# Shaping a minibinder for a Dermacoccus DUF6318 protein

Our target was a DUF6318 family protein from Dermacoccus.

Target sequence: MAPSDMSRIASGNGSTSTSKGTKSSAVSTSLSAPADRFAIPEAAKAHTHEGAKAFVKFYWQTLNALDRAPQEGVLPRFGASDCESCRLQEKAGKKLVAEGARIESKNARYSNFQVRKDSTPDSVIVTFVQEDDGSTRIEANGARKVLPPVNLAVAARADWNGAEWKLGASGADERP

Starting binder: MRLRTFKSKKGAPKYAIRYGDEVQGIFKSNGKSYSFDYRDKKLIVYRVINEKETKILEKRIDSAKEMFKFLKNFS

Predicted structure:
Amino acid sequence: MAPSDMSRIASGNGSTSTSKGTKSSAVSTSLSAPADRFAIPEAAKAHTHEGAKAFVKFYWQTLNALDRAPQEGVLPRFGASDCESCRLQEKAGKKLVAEGARIESKNARYSNFQVRKDSTPDSVIVTFVQEDDGSTRIEANGARKVLPPVNLAVAARADWNGAEWKLGASGADERP
Amino acid sequence: MRLRTFKSKKGAPKYAIRYGDEVQGIFKSNGKSYSFDYRDKKLIVYRVINEKETKILEKRIDSAKEMFKFLKNFS
């Protein structure tokens, strides 16, 4: 048997490489799960100050992802029921969905995560800096509007409900 | 997403989300809940009852700065 001819087996012959098909199937199945986009990272599950900081970072990364690809019902998974800022953030996302609009930030980054000294084990106040180099609002019809850079001092409270962190409150001020 | 809080005397927005010169927010005035949307120099204010919004005002305002001044005096 000529090795080159039989080893080159046509894809339509059903002798497709089992290793290729197996790898593709397994990877496809794992990568096609949309809920994985918003899974809480392992570091954010610890009932510690480091866990709280990781959770708050995850929350803001999720806000940025929802600006880029708006989707209702995601933020309520991570916010306490009495979080007014969380409800406003969800409302803003619903408006993006309703308008078919999205926002692409340039070089979004989050730094200087600190735990504020008046924190308790179950209510951790995390402060950090939120920056970007501007963003673009993109309308459903493709129209684009450039928005100025962001430079914010953020404070967020993460509350432990006995099993996981929830965002309880947040606010931000412009930095000089 | 750029969440801001504002110091308030009366009627000022409690929370606002800002995308450049576009602002969405909530506030209370005289015990009543409101939301607002400011975009393209147009402010829309809603009365909020049980999470239902009813438009009560639409006004042209030239900047977000002036819009916040207007809302601080809302009653």
């Amino acid at each position: 048997m000529a090795p080159s001819d039989m080893s080159r087996i046509a894809s339509g012959n059903g002798s497709t490489s089992t290793s290729k098909g197996t790898k593709s199937s397994a990877v496809s199945t794992s990568l096609s799960a949309p809920a994985d986009r918003f899974a809480i990272p392992e570091a954010a599950k610890a009932h510690t100050h480091e866990g709280a900081k990781a959770f708050v970072k995850f929350y803001w990364q999720t806000l940025n992802a929802l600006d880029r690809a708006p989707q209702e019902g995601v933020l309520p998974r991570f916010g306490a029921s009495d979080c007014e800022s969380c409800r406003l953030q969800e409302k803003a996302g619903k408006k993006l969905v309703a308008e078919g609009a999205r926002i692409e930030s340039k070089n979004a980054r989050y730094s200087n995560f600190q735990v504020r000294k008046d924190s308790t084990p179950d209510s951790v106040i995390v402060t950090f800096v939120q920056e970007d180099d501007g963003s673009t609002r993109i309308e459903a019809n493709g129209a684009r509007k450039v928005l100025p850079p962001v430079n914010l001092a953020v404070a967020a409270r993460a509350d432990w409900n006995g099993a996981e962190w929830k965002l309880g409150a947040s606010g931000a001020d412009e930095r000089p | 997403m750029r969440l801001r809080t504002f110091k308030s005397k009366k009627g000022a927005p409690k929370y606002a989300i800002r995308y450049g010169d576009e602002v969405q927010g909530i506030f209370k005035s005289n015990g009543k809940s409101y939301s607002f949307d400011y975009r393209d120099k147009k402010l829309i204010v809603y009365r909020v009852i049980n999470e239902k919004e009813t438009k009560i005002l639409e006004k042209r305002i030239d900047s977000a700065k002036e819009m916040f001044k207007f809302l601080k005096n809302f009653s």

Every structure and every effect on binding here came from computation, with nothing measured at the bench.

## 1. Mutant L3M/Q24M/D37G

Carrying L3M/Q24M/D37G, the modelled complex appeared about as stable as the starting one, so the changes were set aside. Binder M24 added packing against target K91, but G37 gave up a salt bridge to target K95, and M3 lost the leucine's contacts with target S85 and S170. Gains and losses may have cancelled.

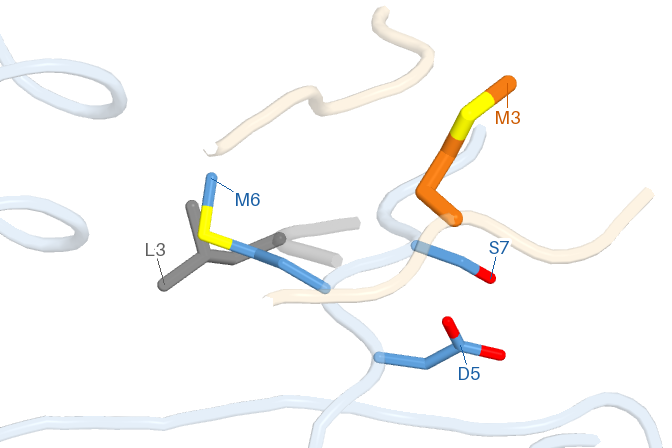
L3M near target D5, M6 and S7, with the old side chain gray, the new one orange and target residues blue. These views use one predicted model apiece and draw its polar contacts as dashes; only those that persist from model to model count as bonds in the text.

## 2. Mutant K28E

With K28E introduced, the binder's predicted affinity rose, making this the best design so far. You might have guessed otherwise: the lysine had no lasting partner, and the glutamate, on the binder's second strand, sat near another negative charge, target E84. Binder T5 gained packing against target G171, but the local contacts did not explain the improvement.

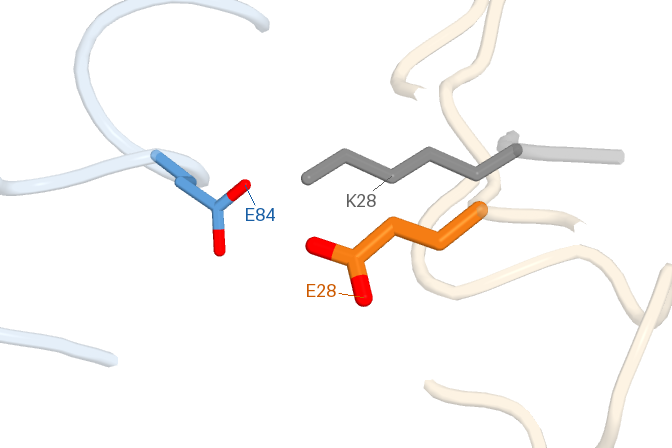
K28E beside target E84.

## 3. Mutant M1P/Y15R/S35N

Computationally, the binder carrying M1P/Y15R/S35N bound far less favorably than the best design so far, and could not be placed reliably. Binder M1 had made backbone hydrogen bonds to target D67 and Q130, Y15 had rested on target S85, and S35 had hydrogen-bonded to target K91. Disturbing any of these could have been costly.

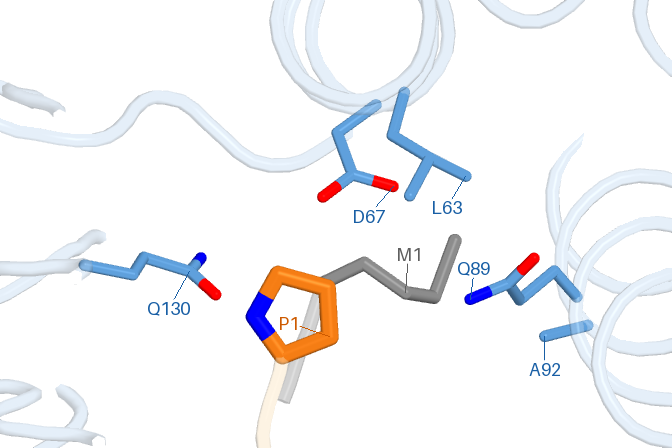
M1P with target L63, D67 and Q130.

## 4. Mutant L3M/Y19K/Q24F

Next came L3M/Y19K/Q24F; relative to the best design so far, predicted binding improved, and all three changes were kept. On the binder's first strand, K19 replaced the tyrosine's hydrogen bond to target D67 with a salt bridge. On the second, F24 lay across target K91, A92 and K95, where glutamine had touched only the alanine.

Both made chemical sense, since lysine complements an acid and an aromatic ring can rest on the hydrocarbon stems of lysines. But the binder also moved, its residue 3 trading target S170 for G171, so we could not credit any single change.

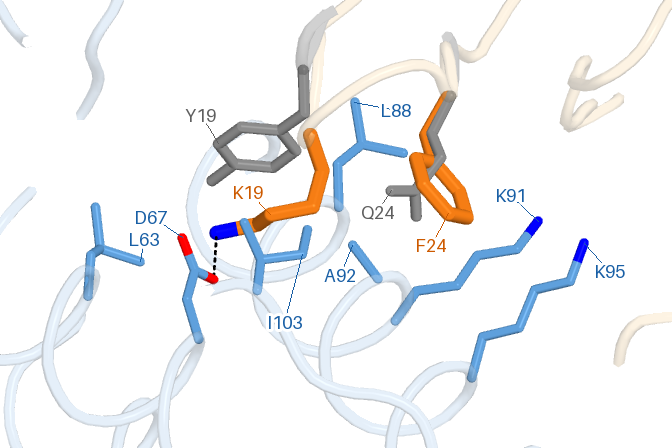
Y19K and Q24F among target D67, K91, A92, K95 and I103.

## 5. Mutant I17R/G20S/G25D

Introducing I17R/G20S/G25D sharply decreased the binder's predicted affinity and left its position uncertain. Binder I17 had nestled against target L88 and Q89, G25 had grazed that same leucine, and G20 had brushed target I103 and L147. Charges beside a hydrophobic patch may have hurt, as may adding side chains where glycine had none.

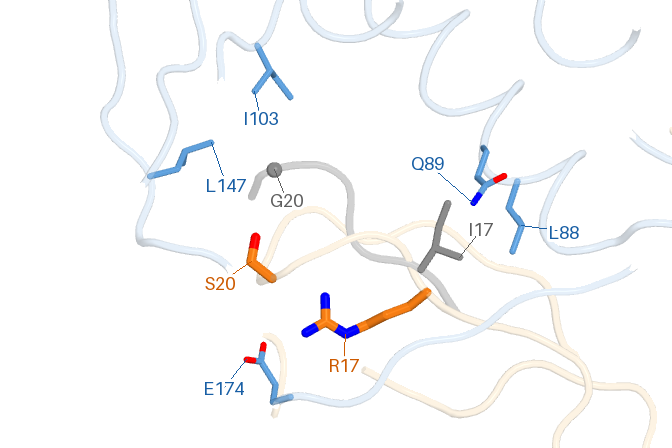
G20S and I17R overlaid on the earlier pose, with target L88, Q89, I103 and L147.

## 6. Mutant M3E/R39E/E53P

Carrying M3E/R39E/E53P, the modelled complex appeared far less stable than the best design so far, with no dependable arrangement. Binder M3 had touched target G171, R39 had leaned on target R137, and E53 had formed a salt bridge with target K91. Proline removed that last charge and, lacking a backbone amide hydrogen, may also have disrupted the binder's fifth strand.

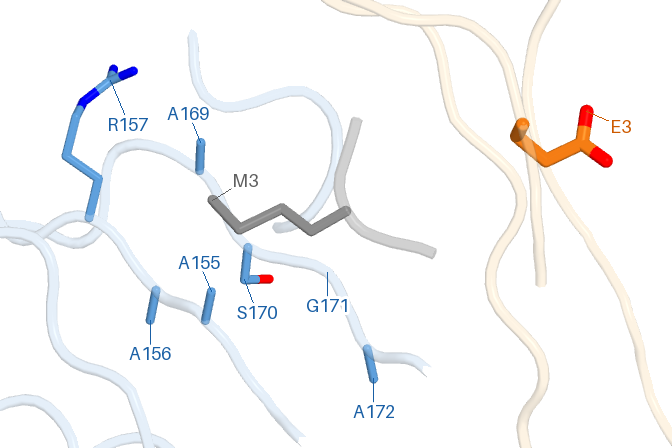
M3E overlaid on the earlier pose, near target S170, G171 and A172.

## 7. Mutant Y46W

With Y46W introduced, predicted affinity fell steeply. Either ring, on the binder's fourth strand, only skimmed target K91. Yet the binder shifted: its F24 moved from target K91 to L88, and its R39 stopped packing against target R137. Perhaps the bulkier tryptophan unsettled its neighbors, making a marginal position matter.

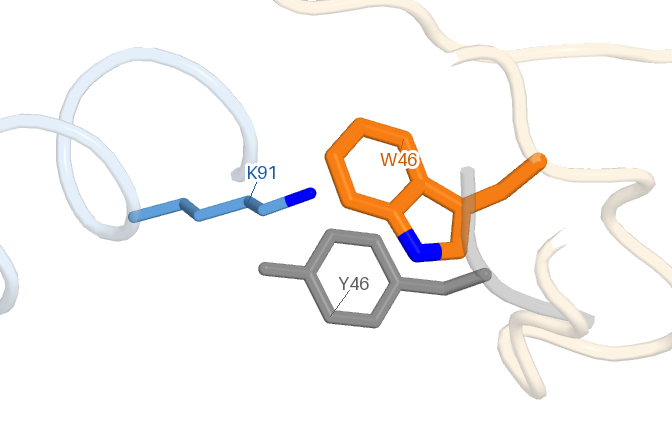
Y46W beside target K91.

## 8. Mutant R2W/R39M/E53M

Computationally, the binder carrying R2W/R39M/E53M bound much less favorably than the best design so far, and no trustworthy placement emerged. Binder R2 had only brushed the target, but R39 and E53 had engaged a highly charged surface. Methionine could not preserve the bridge to target K91, which may have been part of the cost.

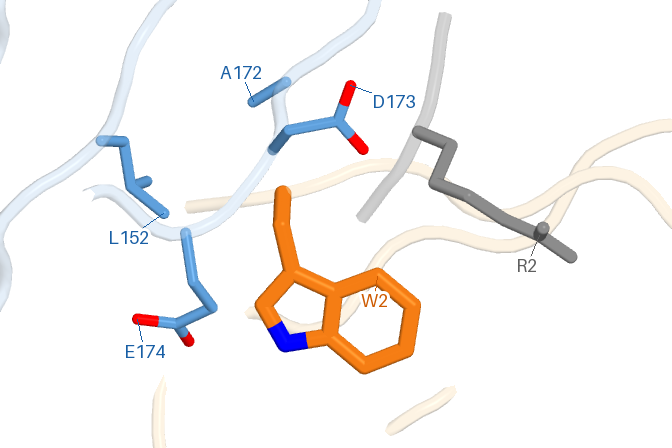
R2W overlaid on the earlier pose, with target L152, A172, D173 and E174.

## 9. Mutant K19Q/D21M/E22H

For K19Q/D21M/E22H, predicted binding deteriorated relative to the best design so far. The original binder residues had formed salt bridges with target D67, K145 and K95, respectively, and none survived. Binder Q19 found a hydrogen bond to the backbone of target A92, but that apparently could not compensate.

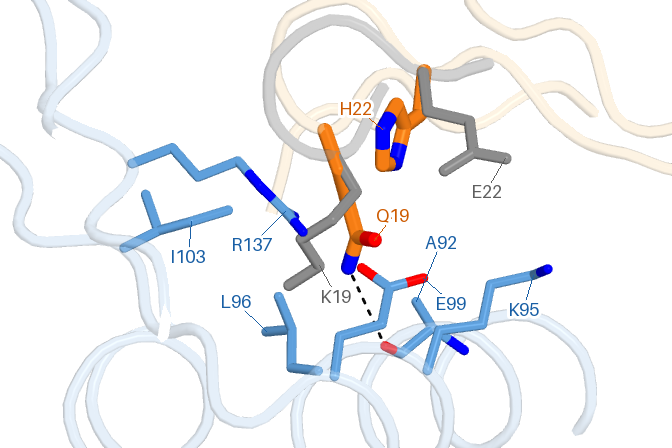
K19Q and E22H with target A92, K95, L96 and E99.

## 10. Mutant R2H/D21N/D40E

Introducing R2H/D21N/D40E decreased the binder's predicted affinity. Two binder loop aspartates, D21 and D40, had both paired with target K145. Neutral N21 kept only the packing, while E40, though still acidic, lost steady contact. Binder H2 reached target L152, but the missing bridges plausibly mattered more.

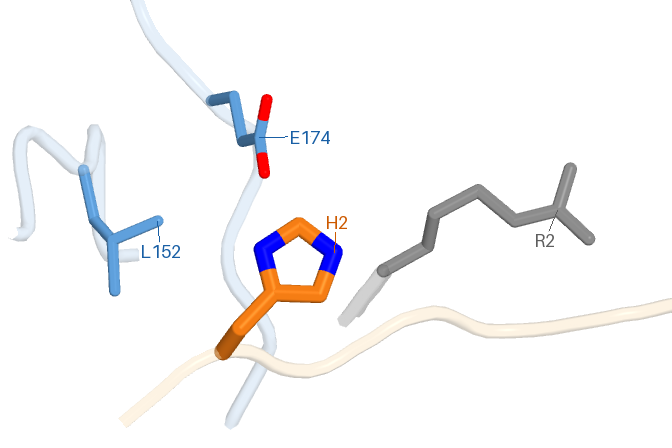
R2H near target L152 and E174.

## 11. Mutant R2M/I26V

Carrying R2M/I26V, the modelled complex appeared more stable than the best design so far, and this mutant took its place. Binder M2 settled against target L152, a natural hydrophobic pairing, while the smaller V26 still touched target E84 and L88. As the binder shifted, its K19 gained a hydrogen bond to target Q89. Either change could have been responsible.

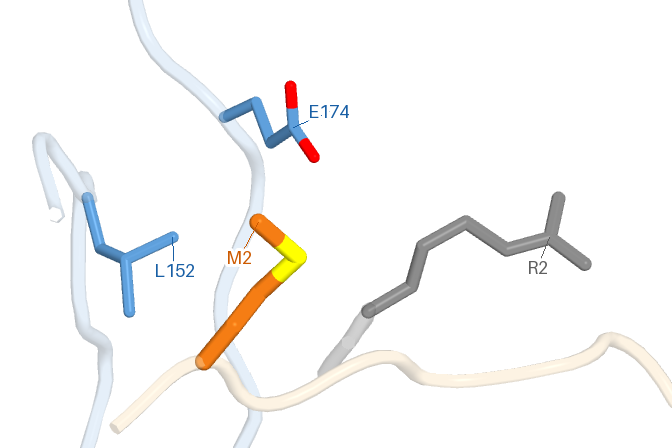
R2M near target L152 and E174.

## 12. Mutant Y15S

With Y15S introduced, predicted affinity held about steady, and the change was not kept. The tyrosine, on the binder's first strand, had covered target E84, S85 and L88, whereas serine reached only E84. For all its contacts, the ring seemed dispensable.

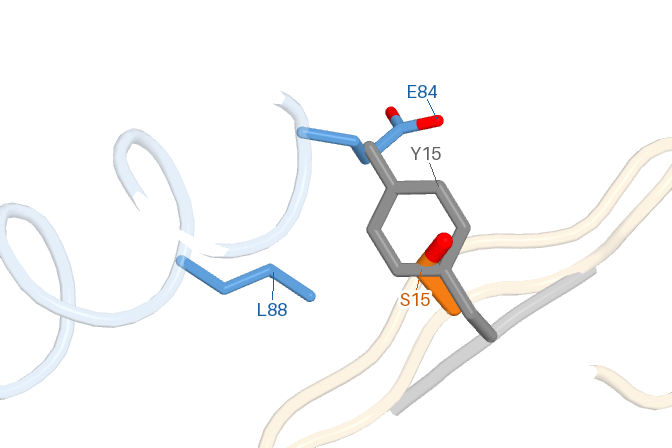
Y15S with target E84 and L88.

## 13. Mutant K19M/D21E/E53Q

Computationally, the binder carrying K19M/D21E/E53Q bound far less favorably than the best design so far. Binder E21 preserved the bridge to target K145. However, M19 lost the polar links to target D67 and Q89, lying against target A92 and L96, and binder Q53 let go of target K91. Similar size was apparently no substitute for charge.

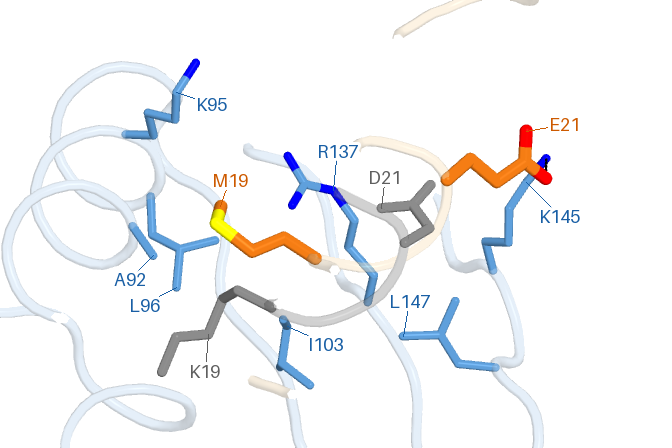
K19M and D21E with target A92, L96, K145 and L147.

## 14. Mutant Y15V/F24W/E53N

Then came Y15V/F24W/E53N; against the best design so far, predicted binding deteriorated badly, leaving the binding geometry unresolved. We had already seen that the binder could spare its Y15 ring. Valine might still have fitted poorly, but likelier suspects were the larger W24 beside target K91, A92 and K95, and the lost charge at binder position 53.

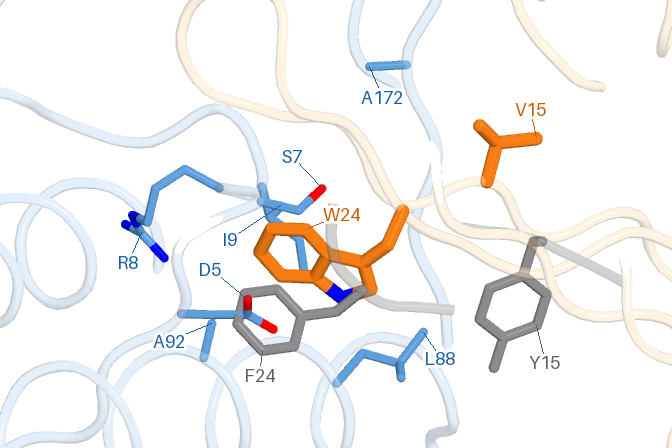
F24W and Y15V with target residues including R8, I9, L88 and A92.

## 15. Mutant D21L

Introducing D21L greatly decreased predicted affinity, and the binder had no convincing placement. Its loop aspartate had touched target L147 and formed a salt bridge with target K145. Here we had the position in isolation, and the result suggested that leucine could not replace aspartate's charge, its suitability for a tight turn, or both.

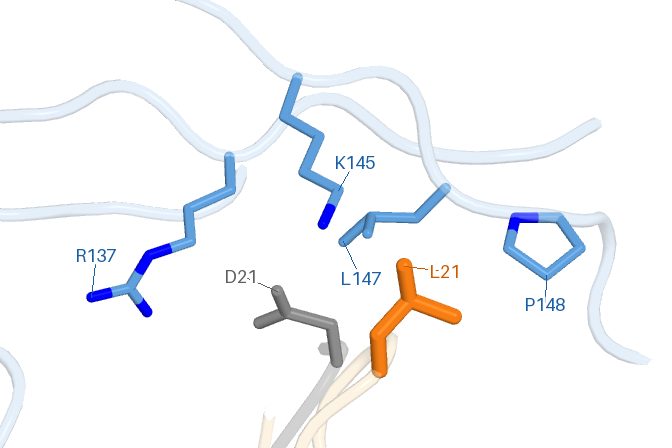
D21L with target R137, K145, L147 and P148.

## 16. Mutant K14R/Y15S/L71I

Carrying K14R/Y15S/L71I, the modelled complex appeared more stable than the best design so far, and the changes were kept. Binder K14 had scarcely reached target E84, whereas R14 packed against it and formed a salt bridge. Y15S alone had been neutral, and I71, in the binder's helix, made no lasting target contact. The new bridge was therefore an attractive explanation, though never tested alone.

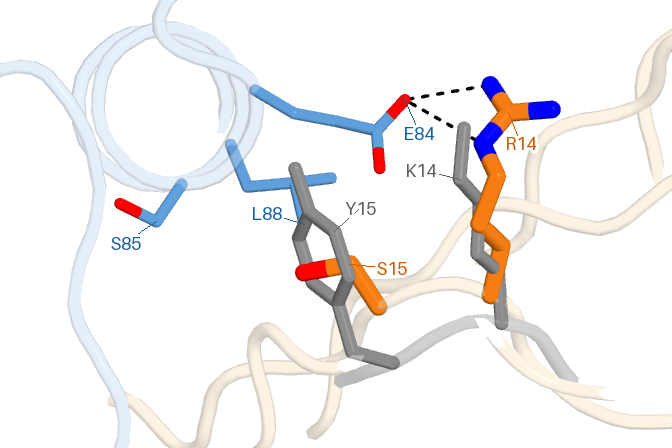
Y15S and K14R with target E84, S85 and L88.

## What this target wanted

That last mutant was the best overall, with predicted binding far better than at the start. It carried R2M/L3M/K14R/Y15S/Y19K/Q24F/I26V/K28E/L71I.

Final binder: MMMRTFKSKKGAPRSAIRKGDEVFGVFESNGKSYSFDYRDKKLIVYRVINEKETKILEKRIDSAKEMFKFIKNFS

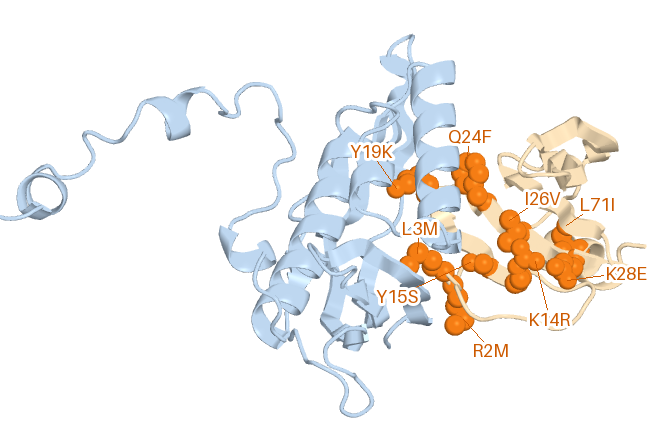
The final complex, with the target pale blue, the binder pale orange and side chains that differ from the start as orange spheres.

So what should you take home? The predictions favored hydrophobic packing on the target's helical surface, with binder I17 against target L88 and Q89, and a phenylalanine at binder position 24 across target K91, A92 and K95.

Around that, they favored matched charges. On the positive side, binder K19 met target D67, and R14 met target E84. On the negative side, binder D21 and D40 met target K145, binder E22 and D37 met target K95, and binder E53 met target K91. Every mutant replacing binder K19, D21 or E53 fared worse, although only D21 was changed alone.

The predictions argued against neutralizing those residues, adding charges beside target L88, or enlarging binder Y46 to tryptophan. They favored a compact hydrophobic patch ringed by well-placed salt bridges.